Mutations in a minibinder against a bacterial cupin type-1 domain-containing protein

The target is a bacterial cupin type-1 domain-containing protein, modelled with this sequence: MNQPLKISLNSQNSFKLKDLTMKLSESEAFFDGNTEVHFHFSDLYMVISGKATVIIGNKFTGGVEIEDGEIRNCKIENPVKYEIKKGDLLLIPAGFAHKVKTGRFKFMQFVIKIPYGEVI

The starting binder has 79 residues: QKKKKEKQLEIIKKVVANIVYALLIFSEDGIFNDEEVRKAVKAAIKILSKQYNGQGVKITEKELEKLFKEAFEFILKKQ

This is the structural model for those sequences.
């Protein structure tokens, strides 16, 4: 590798690698995130540091569609908790409602968007 | 039919490339050691296999392993 690439771990960034989006995400300790649904992407979480609880359900009620295929602030039906830490990968399928909670540790991960539906 | 499979493979290669690129960044920055990279690749292969086969996109873990190896080789050779 002859070209260095630096990414700042002190901020959230998004960048595309050809038609795909990757996101560096950082959450403070005691964070309780908003519920999200993505219909056009699955999320692949790649945990860099810290620990989090991801709450996931395949059904949800309510919420607001903020743009095509993106719902926020819905209620997760029959939620399942996934504990993740450095070195873990977690796939959140398209259409599943999910949110991230942290305990006493900061949490950092890569989020890779995986196209779903008519584009695959 | 042939063009749909070629498009699916192209998309899968791009997803694999993203994962490899992220892992190489973390490895060069010392965030992940070699063992952590290898474990992450194995986990990614299992995850992607389940995801794609669940959507009716047929791809085996062995085929994904080959795509990961090719992506590492390509990115490491890029200058």

All structures and binding changes described here are a computational model's predictions, not experimental observations.

The first design, binder Y21→D + A40→I, is predicted to stabilize the complex and becomes the baseline. In helix 1, position 21 trades packing against target L17 for a salt bridge to target K18. In helix 2, isoleucine reaches target M46 and L89, where alanine only grazed L89. Either the charge pair or the added hydrophobic contact could explain the gain, which comes despite lost contacts with target L44 and K86.

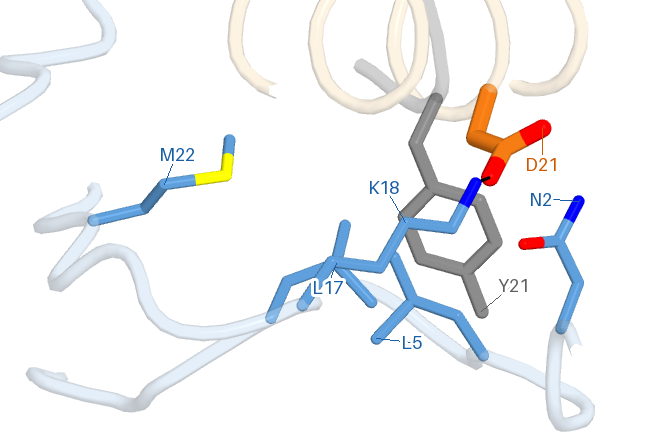
Binder Y21→D near target L17, K18 and M22, with the old side chain gray, the new one orange and target residues blue. These views use one predicted model apiece and draw its polar contacts as dashes; the text counts only contacts that most of the models share.

N18→M + F32→P + F74→M is disfavored by the calculation and is dropped. Methionine at 18 adds contact with target L20 but cannot keep asparagine's hydrogen bond to the target L17 backbone. Proline in the binder's loop gives up packing on target I48 and K86, and neighboring binder I31 loses its backbone hydrogen bond. Position 74, in helix 3, had little contact to lose.

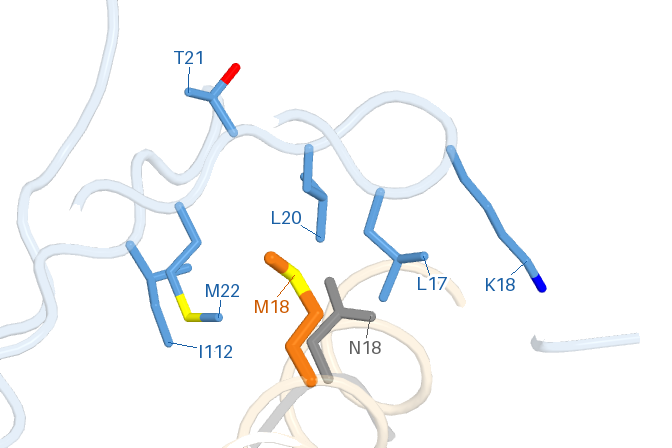
Binder N18→M beside target L17, L20 and M22.

I11→L + I40→F is expected to be a weaker binder than the baseline. Leucine in helix 1 reaches target I120, while phenylalanine keeps target M46 and L89 and adds G87. These added contacts do not explain the setback.

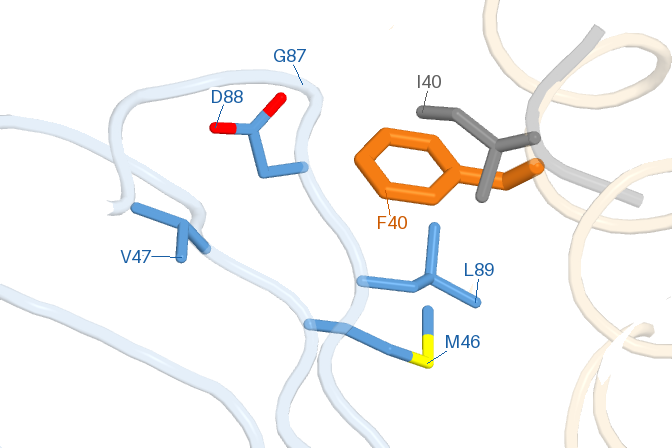
Binder I40→F beside target M46, G87 and L89.

K4→E + K7→R + F32→L is computed to be strongly unfavorable. The binder cannot be placed reliably, so its new contacts are unknown. In the baseline, binder K4 has no stable partner, K7 rests against target E118, and F32 covers target I48 and K86. Losing that ring is a plausible cause, but it cannot be separated from the other mutations.

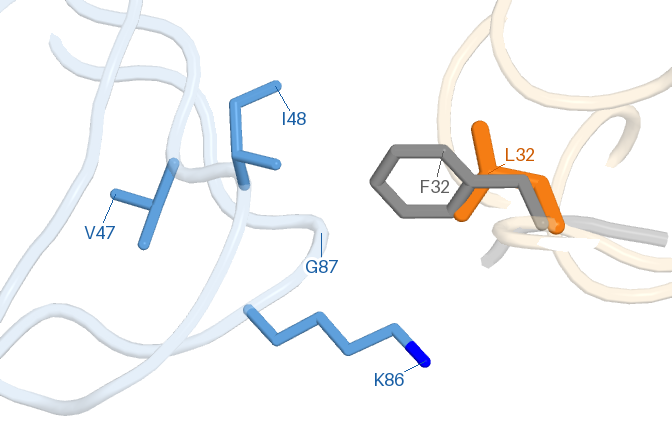
Binder F32→L near target I48 and K86, with the variant overlaid on the baseline pose.

N18→Q + I40→T + Y52→R is predicted to destabilize the complex. Glutamine hydrogen-bonds to the backbone of target L20 as well as L17, but threonine loses target L89, and arginine in helix 2 gives up tyrosine's light contact with target I114 and P115. Putting more polar side chains beside these hydrophobic residues may outweigh the new bond.

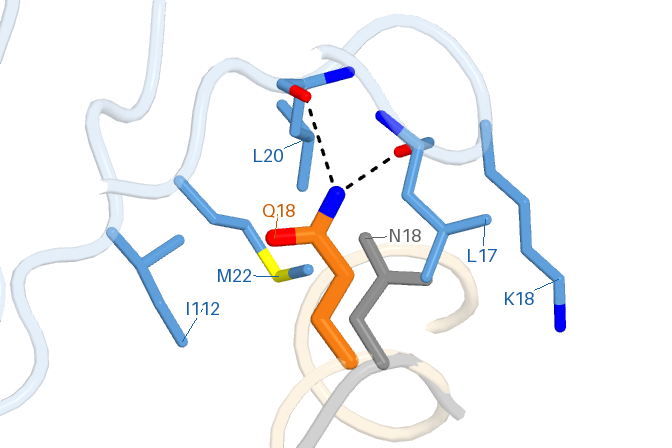
Binder N18→Q among target L17, L20, M22 and I112.

I19→V alone leaves predicted binding about the same, and the baseline keeps isoleucine. This helix 1 residue goes from packing on target I112 to skimming target L44, M46 and I112, so the site appears to tolerate a slightly smaller hydrophobic group.

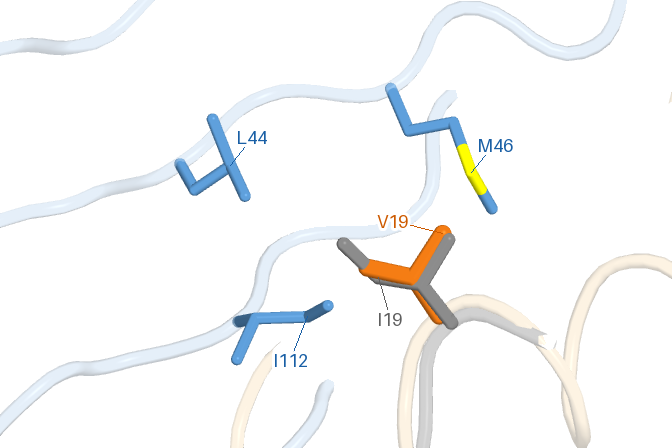
Binder I19→V facing target L44, M46 and I112.

I11→V + I31→V + Y52→F is favored by the calculation, and all three mutations are carried forward. Binder V11 packs on target P115, where isoleucine only brushed target I114. In the loop, V31 preserves both the contact with target I48 and the backbone hydrogen bond to target K86. Without the hydroxyl, binder F52 settles against target I114, as does binder L48. Closer hydrophobic packing here may underlie the gain, even though binder N18 loses its hydrogen bond.

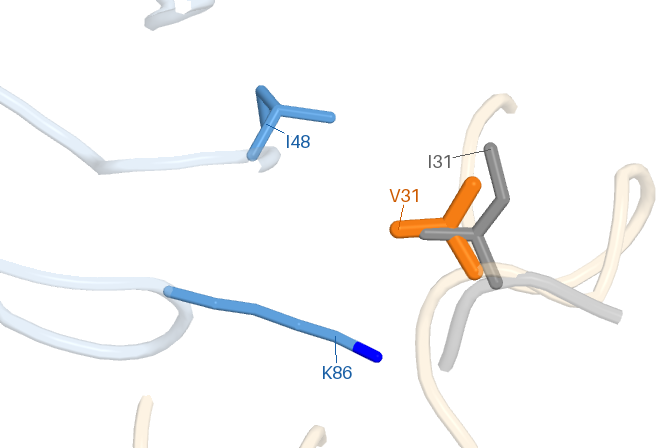
Binder I31→V beside target I48 and K86.

A44→N, in helix 2, is predicted to destabilize the complex substantially. Alanine lies just within reach of target L89, and asparagine makes only glancing contact with target L44, M46 and L89. The likely cost is a larger, polar amide set against a hydrophobic patch with no target hydrogen bond to compensate.

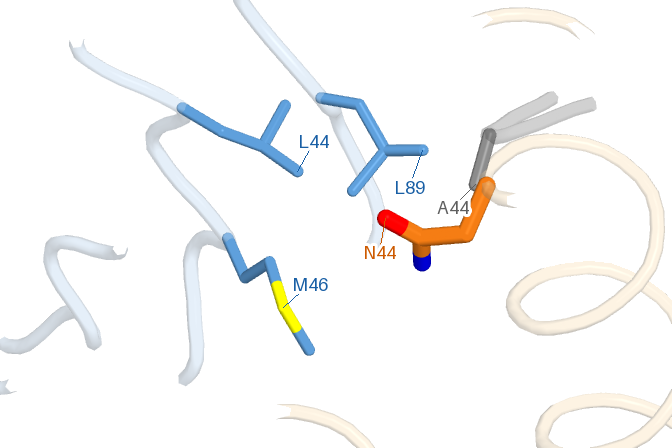
Binder A44→N facing target L44, M46 and L89.

With Q8→Y + F32→L + I40→V, the design is expected to be a much weaker binder. Position 8 in helix 1 still contacts target I120, and position 40 still contacts target L89. The clearest loss is in the loop, where leucine leaves target I48 and scarcely reaches K86. This again points to binder F32 without isolating it.

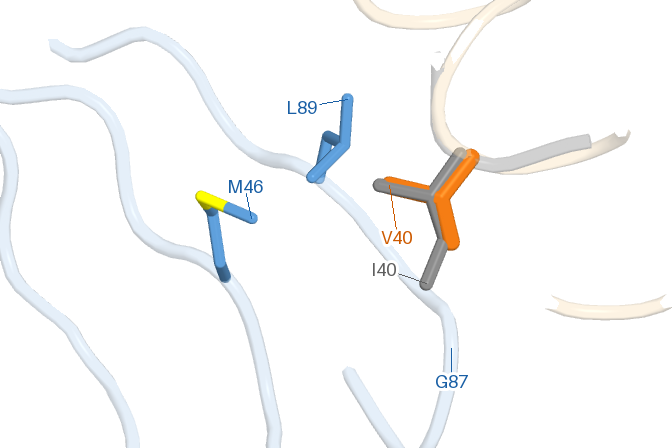
Binder I40→V beside target M46, G87 and L89.

L23→A is computed to be strongly unfavorable on its own. Leucine in helix 1 lies against target M46, which alanine hardly reaches, and packing on target L44, I114 and P115 loosens elsewhere. Regained polar contacts at binder N18 and D21 do not make up for it, suggesting that leucine helps seat the wider hydrophobic face.

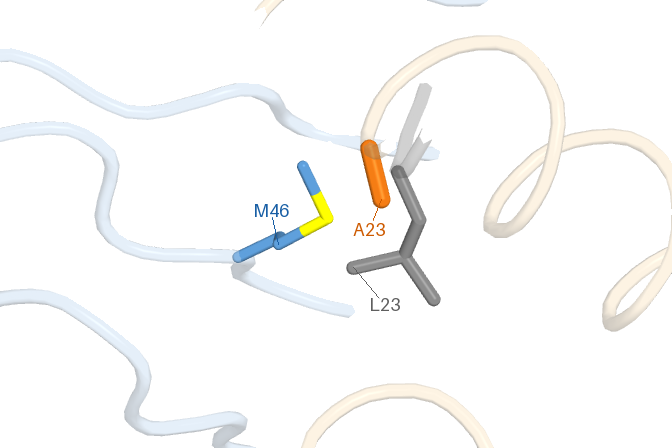
Binder L23→A next to target M46.

V15→F + Q55→N is heavily disfavored by the calculation, which finds no dependable placement for the binder. In the baseline, V15 in helix 1 packs on target I114, while Q55 in helix 2 lies against target Y116 and hydrogen-bonds to the target G117 backbone. The ring might crowd the first site, or the shorter amide might fall short at the second.

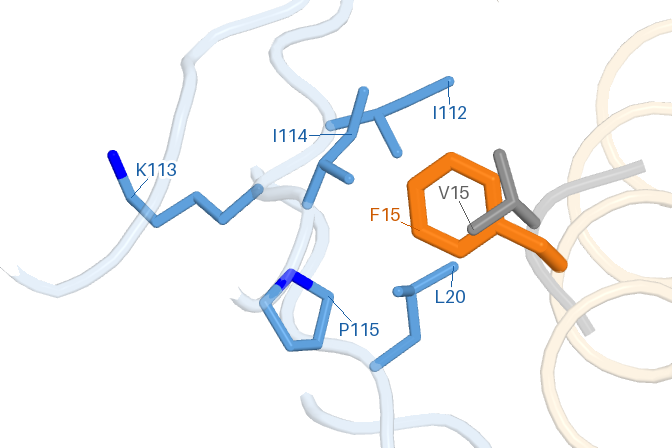
Binder V15→F near target L20, I112 and I114.

Q51→E is predicted to stabilize the complex and joins the baseline. This helix 2 position keeps its hydrogen bond to target S42 and its packing on target L91, and now also contacts target I114. Glutamate has nearly the same shape as glutamine, and its carboxylate may accept a stronger hydrogen bond from the serine.

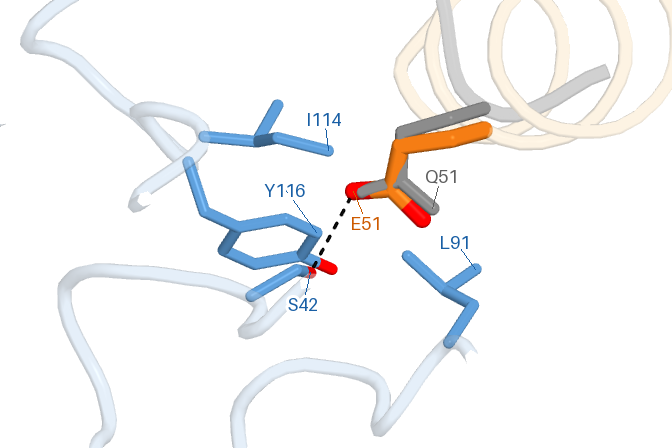
Binder Q51→E among target S42, L91 and I114.

F32→V + A43→G + Q55→N is computed to be highly unfavorable, and the binder shifts on the target. Valine loses the ring's contacts with target I48, K86 and G87. Asparagine stays on target Y116 but lacks glutamine's hydrogen bonds to the backbone of target P115 and G117. Glycine, like alanine, only grazes target L89, though it may make helix 2 less stable.

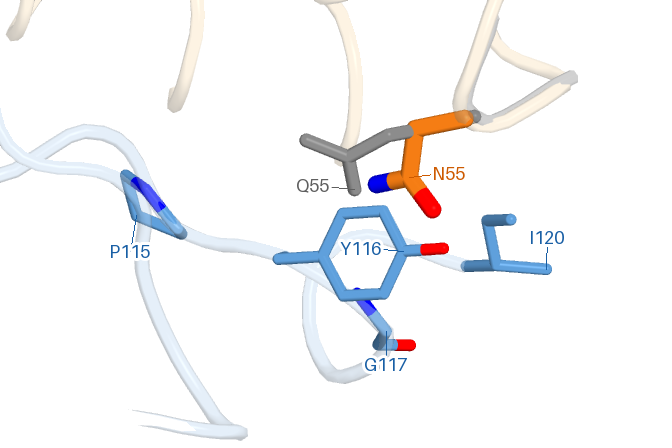
Binder Q55→N near target P115, Y116 and G117, with the old binder overlaid on the new pose.

K7→R is essentially neutral in the calculation and is not kept. Lysine, early in helix 1, has no lasting target contact in this baseline, and arginine keeps the same charge while only brushing target I120.

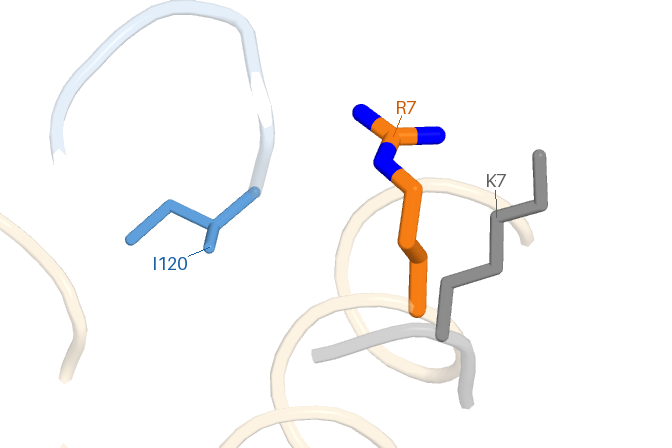
Binder K7→R near target I120.

I19→Y + I40→Q + A43→Y is expected to be a weaker binder. Binder Y19 adds target M46 and L89 to its existing partners, Q40 gains a hydrogen bond to the target G87 backbone, and Y43 packs more fully on target L89. The contacts alone do not explain the result, though burying polar groups on this hydrophobic surface may be costly.

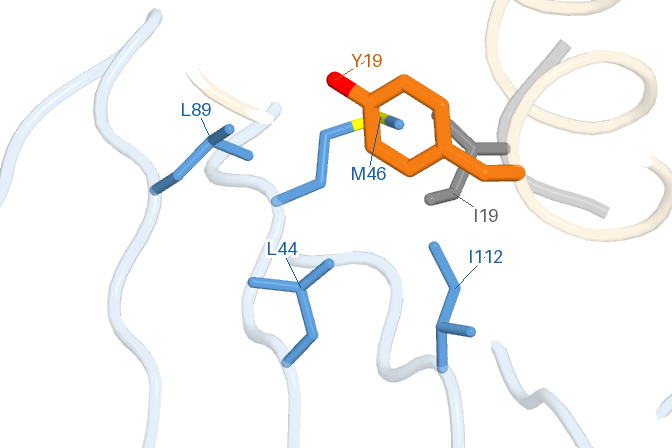
Binder I19→Y facing target L44, M46, L89 and I112.

I40→V + Q55→V is predicted to destabilize the complex markedly, with a shift in pose. Binder V40 contacts target M46 and G87 as well as L89. Binder V55 packs on target Y116 and I120, but its side chain cannot hydrogen-bond to the target backbone. As with asparagine at 55, losing those bonds may let the binder slip.

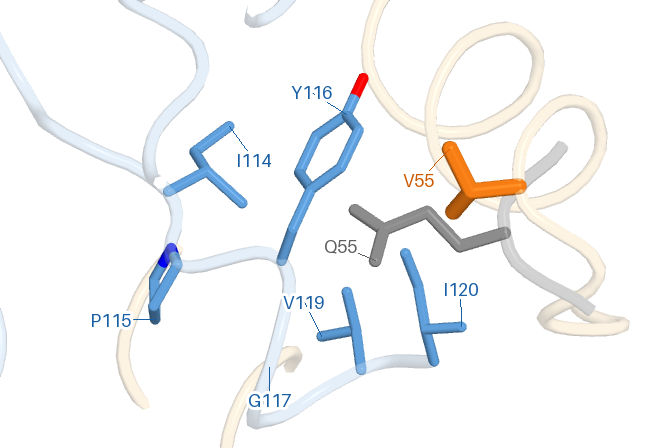
Binder Q55→V near target P115, Y116, G117 and I120.

I19→V, now made on the updated baseline, again leaves predicted binding about unchanged and is not adopted. Valine keeps target I112 but loses L44, while binder A22 gains contact with target M46, perhaps offsetting the loss.

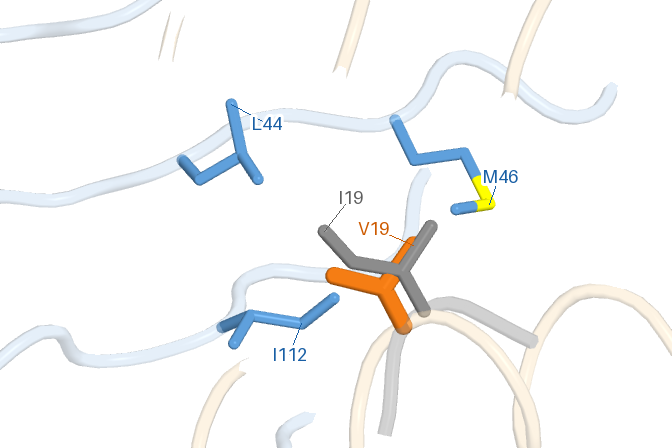
Binder I19→V beside target L44, M46 and I112.

D21→L + V41→T + V57→I is computed to be favorable and becomes the baseline. Binder D21 no longer has a stable partner at this stage, and leucine only skims target M22. Position 41 in helix 2 makes no lasting target contact with either side chain, and loop position 57 packs on target I120 with both. The contacts offer no clear reason for the gain.

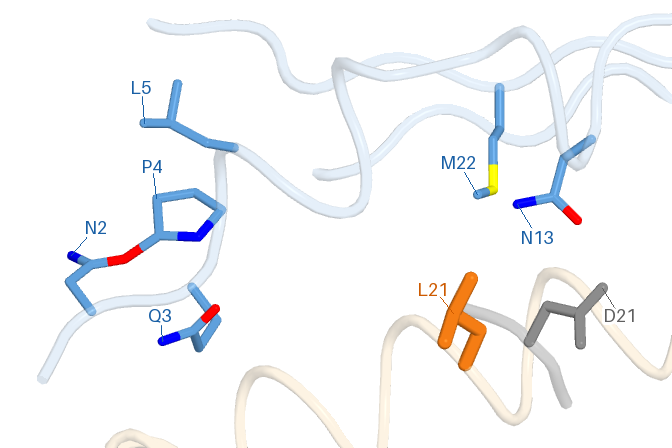
Binder D21→L near target L5, N13 and M22.

This design is the best overall and is expected to be a much stronger binder than the start. It carries I11→V + Y21→L + I31→V + A40→I + V41→T + Q51→E + Y52→F + V57→I.

Its sequence is: QKKKKEKQLEVIKKVVANIVLALLIFSEDGVFNDEEVRKITKAAIKILSKEFNGQGIKITEKELEKLFKEAFEFILKKQ

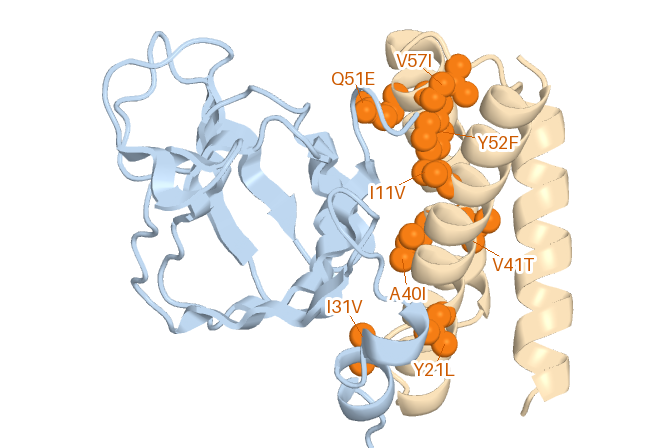
The final complex, with the target pale blue, the binder pale orange and the side chains that differ from the start as orange spheres.

The predictions favor a closely fitted hydrophobic face over the target's strands. In binder helix 1, that means valine at 15 against target L20 and I114, isoleucine or valine at 19 against target I112, and especially leucine at 23 against target M46. Binder F32 covers target I48 and K86, and I40 covers target L89. Every design replacing either is disfavored, though always alongside other mutations. Binder V11, F52 and I57 extend the packing to target P115, I114 and I120, respectively. Binder A22, I25, F26 and I47 also line the interface, but alternatives there are untested.

The favored polar contacts are binder E51 to target S42, the backbone of binder V31 to target K86, and binder Q55 to the target backbone around P115, where glutamine's length and amide both seem to matter. Only the glutamate's benefit is isolated by a single mutation. The clearest changes to avoid in the binder are shortening L23 to alanine and replacing the small A44 with a polar amide. Combined mutations also argue, less firmly, against aromatic rings at 15, 19 and 40, polar side chains at 40, and shorter side chains at 55.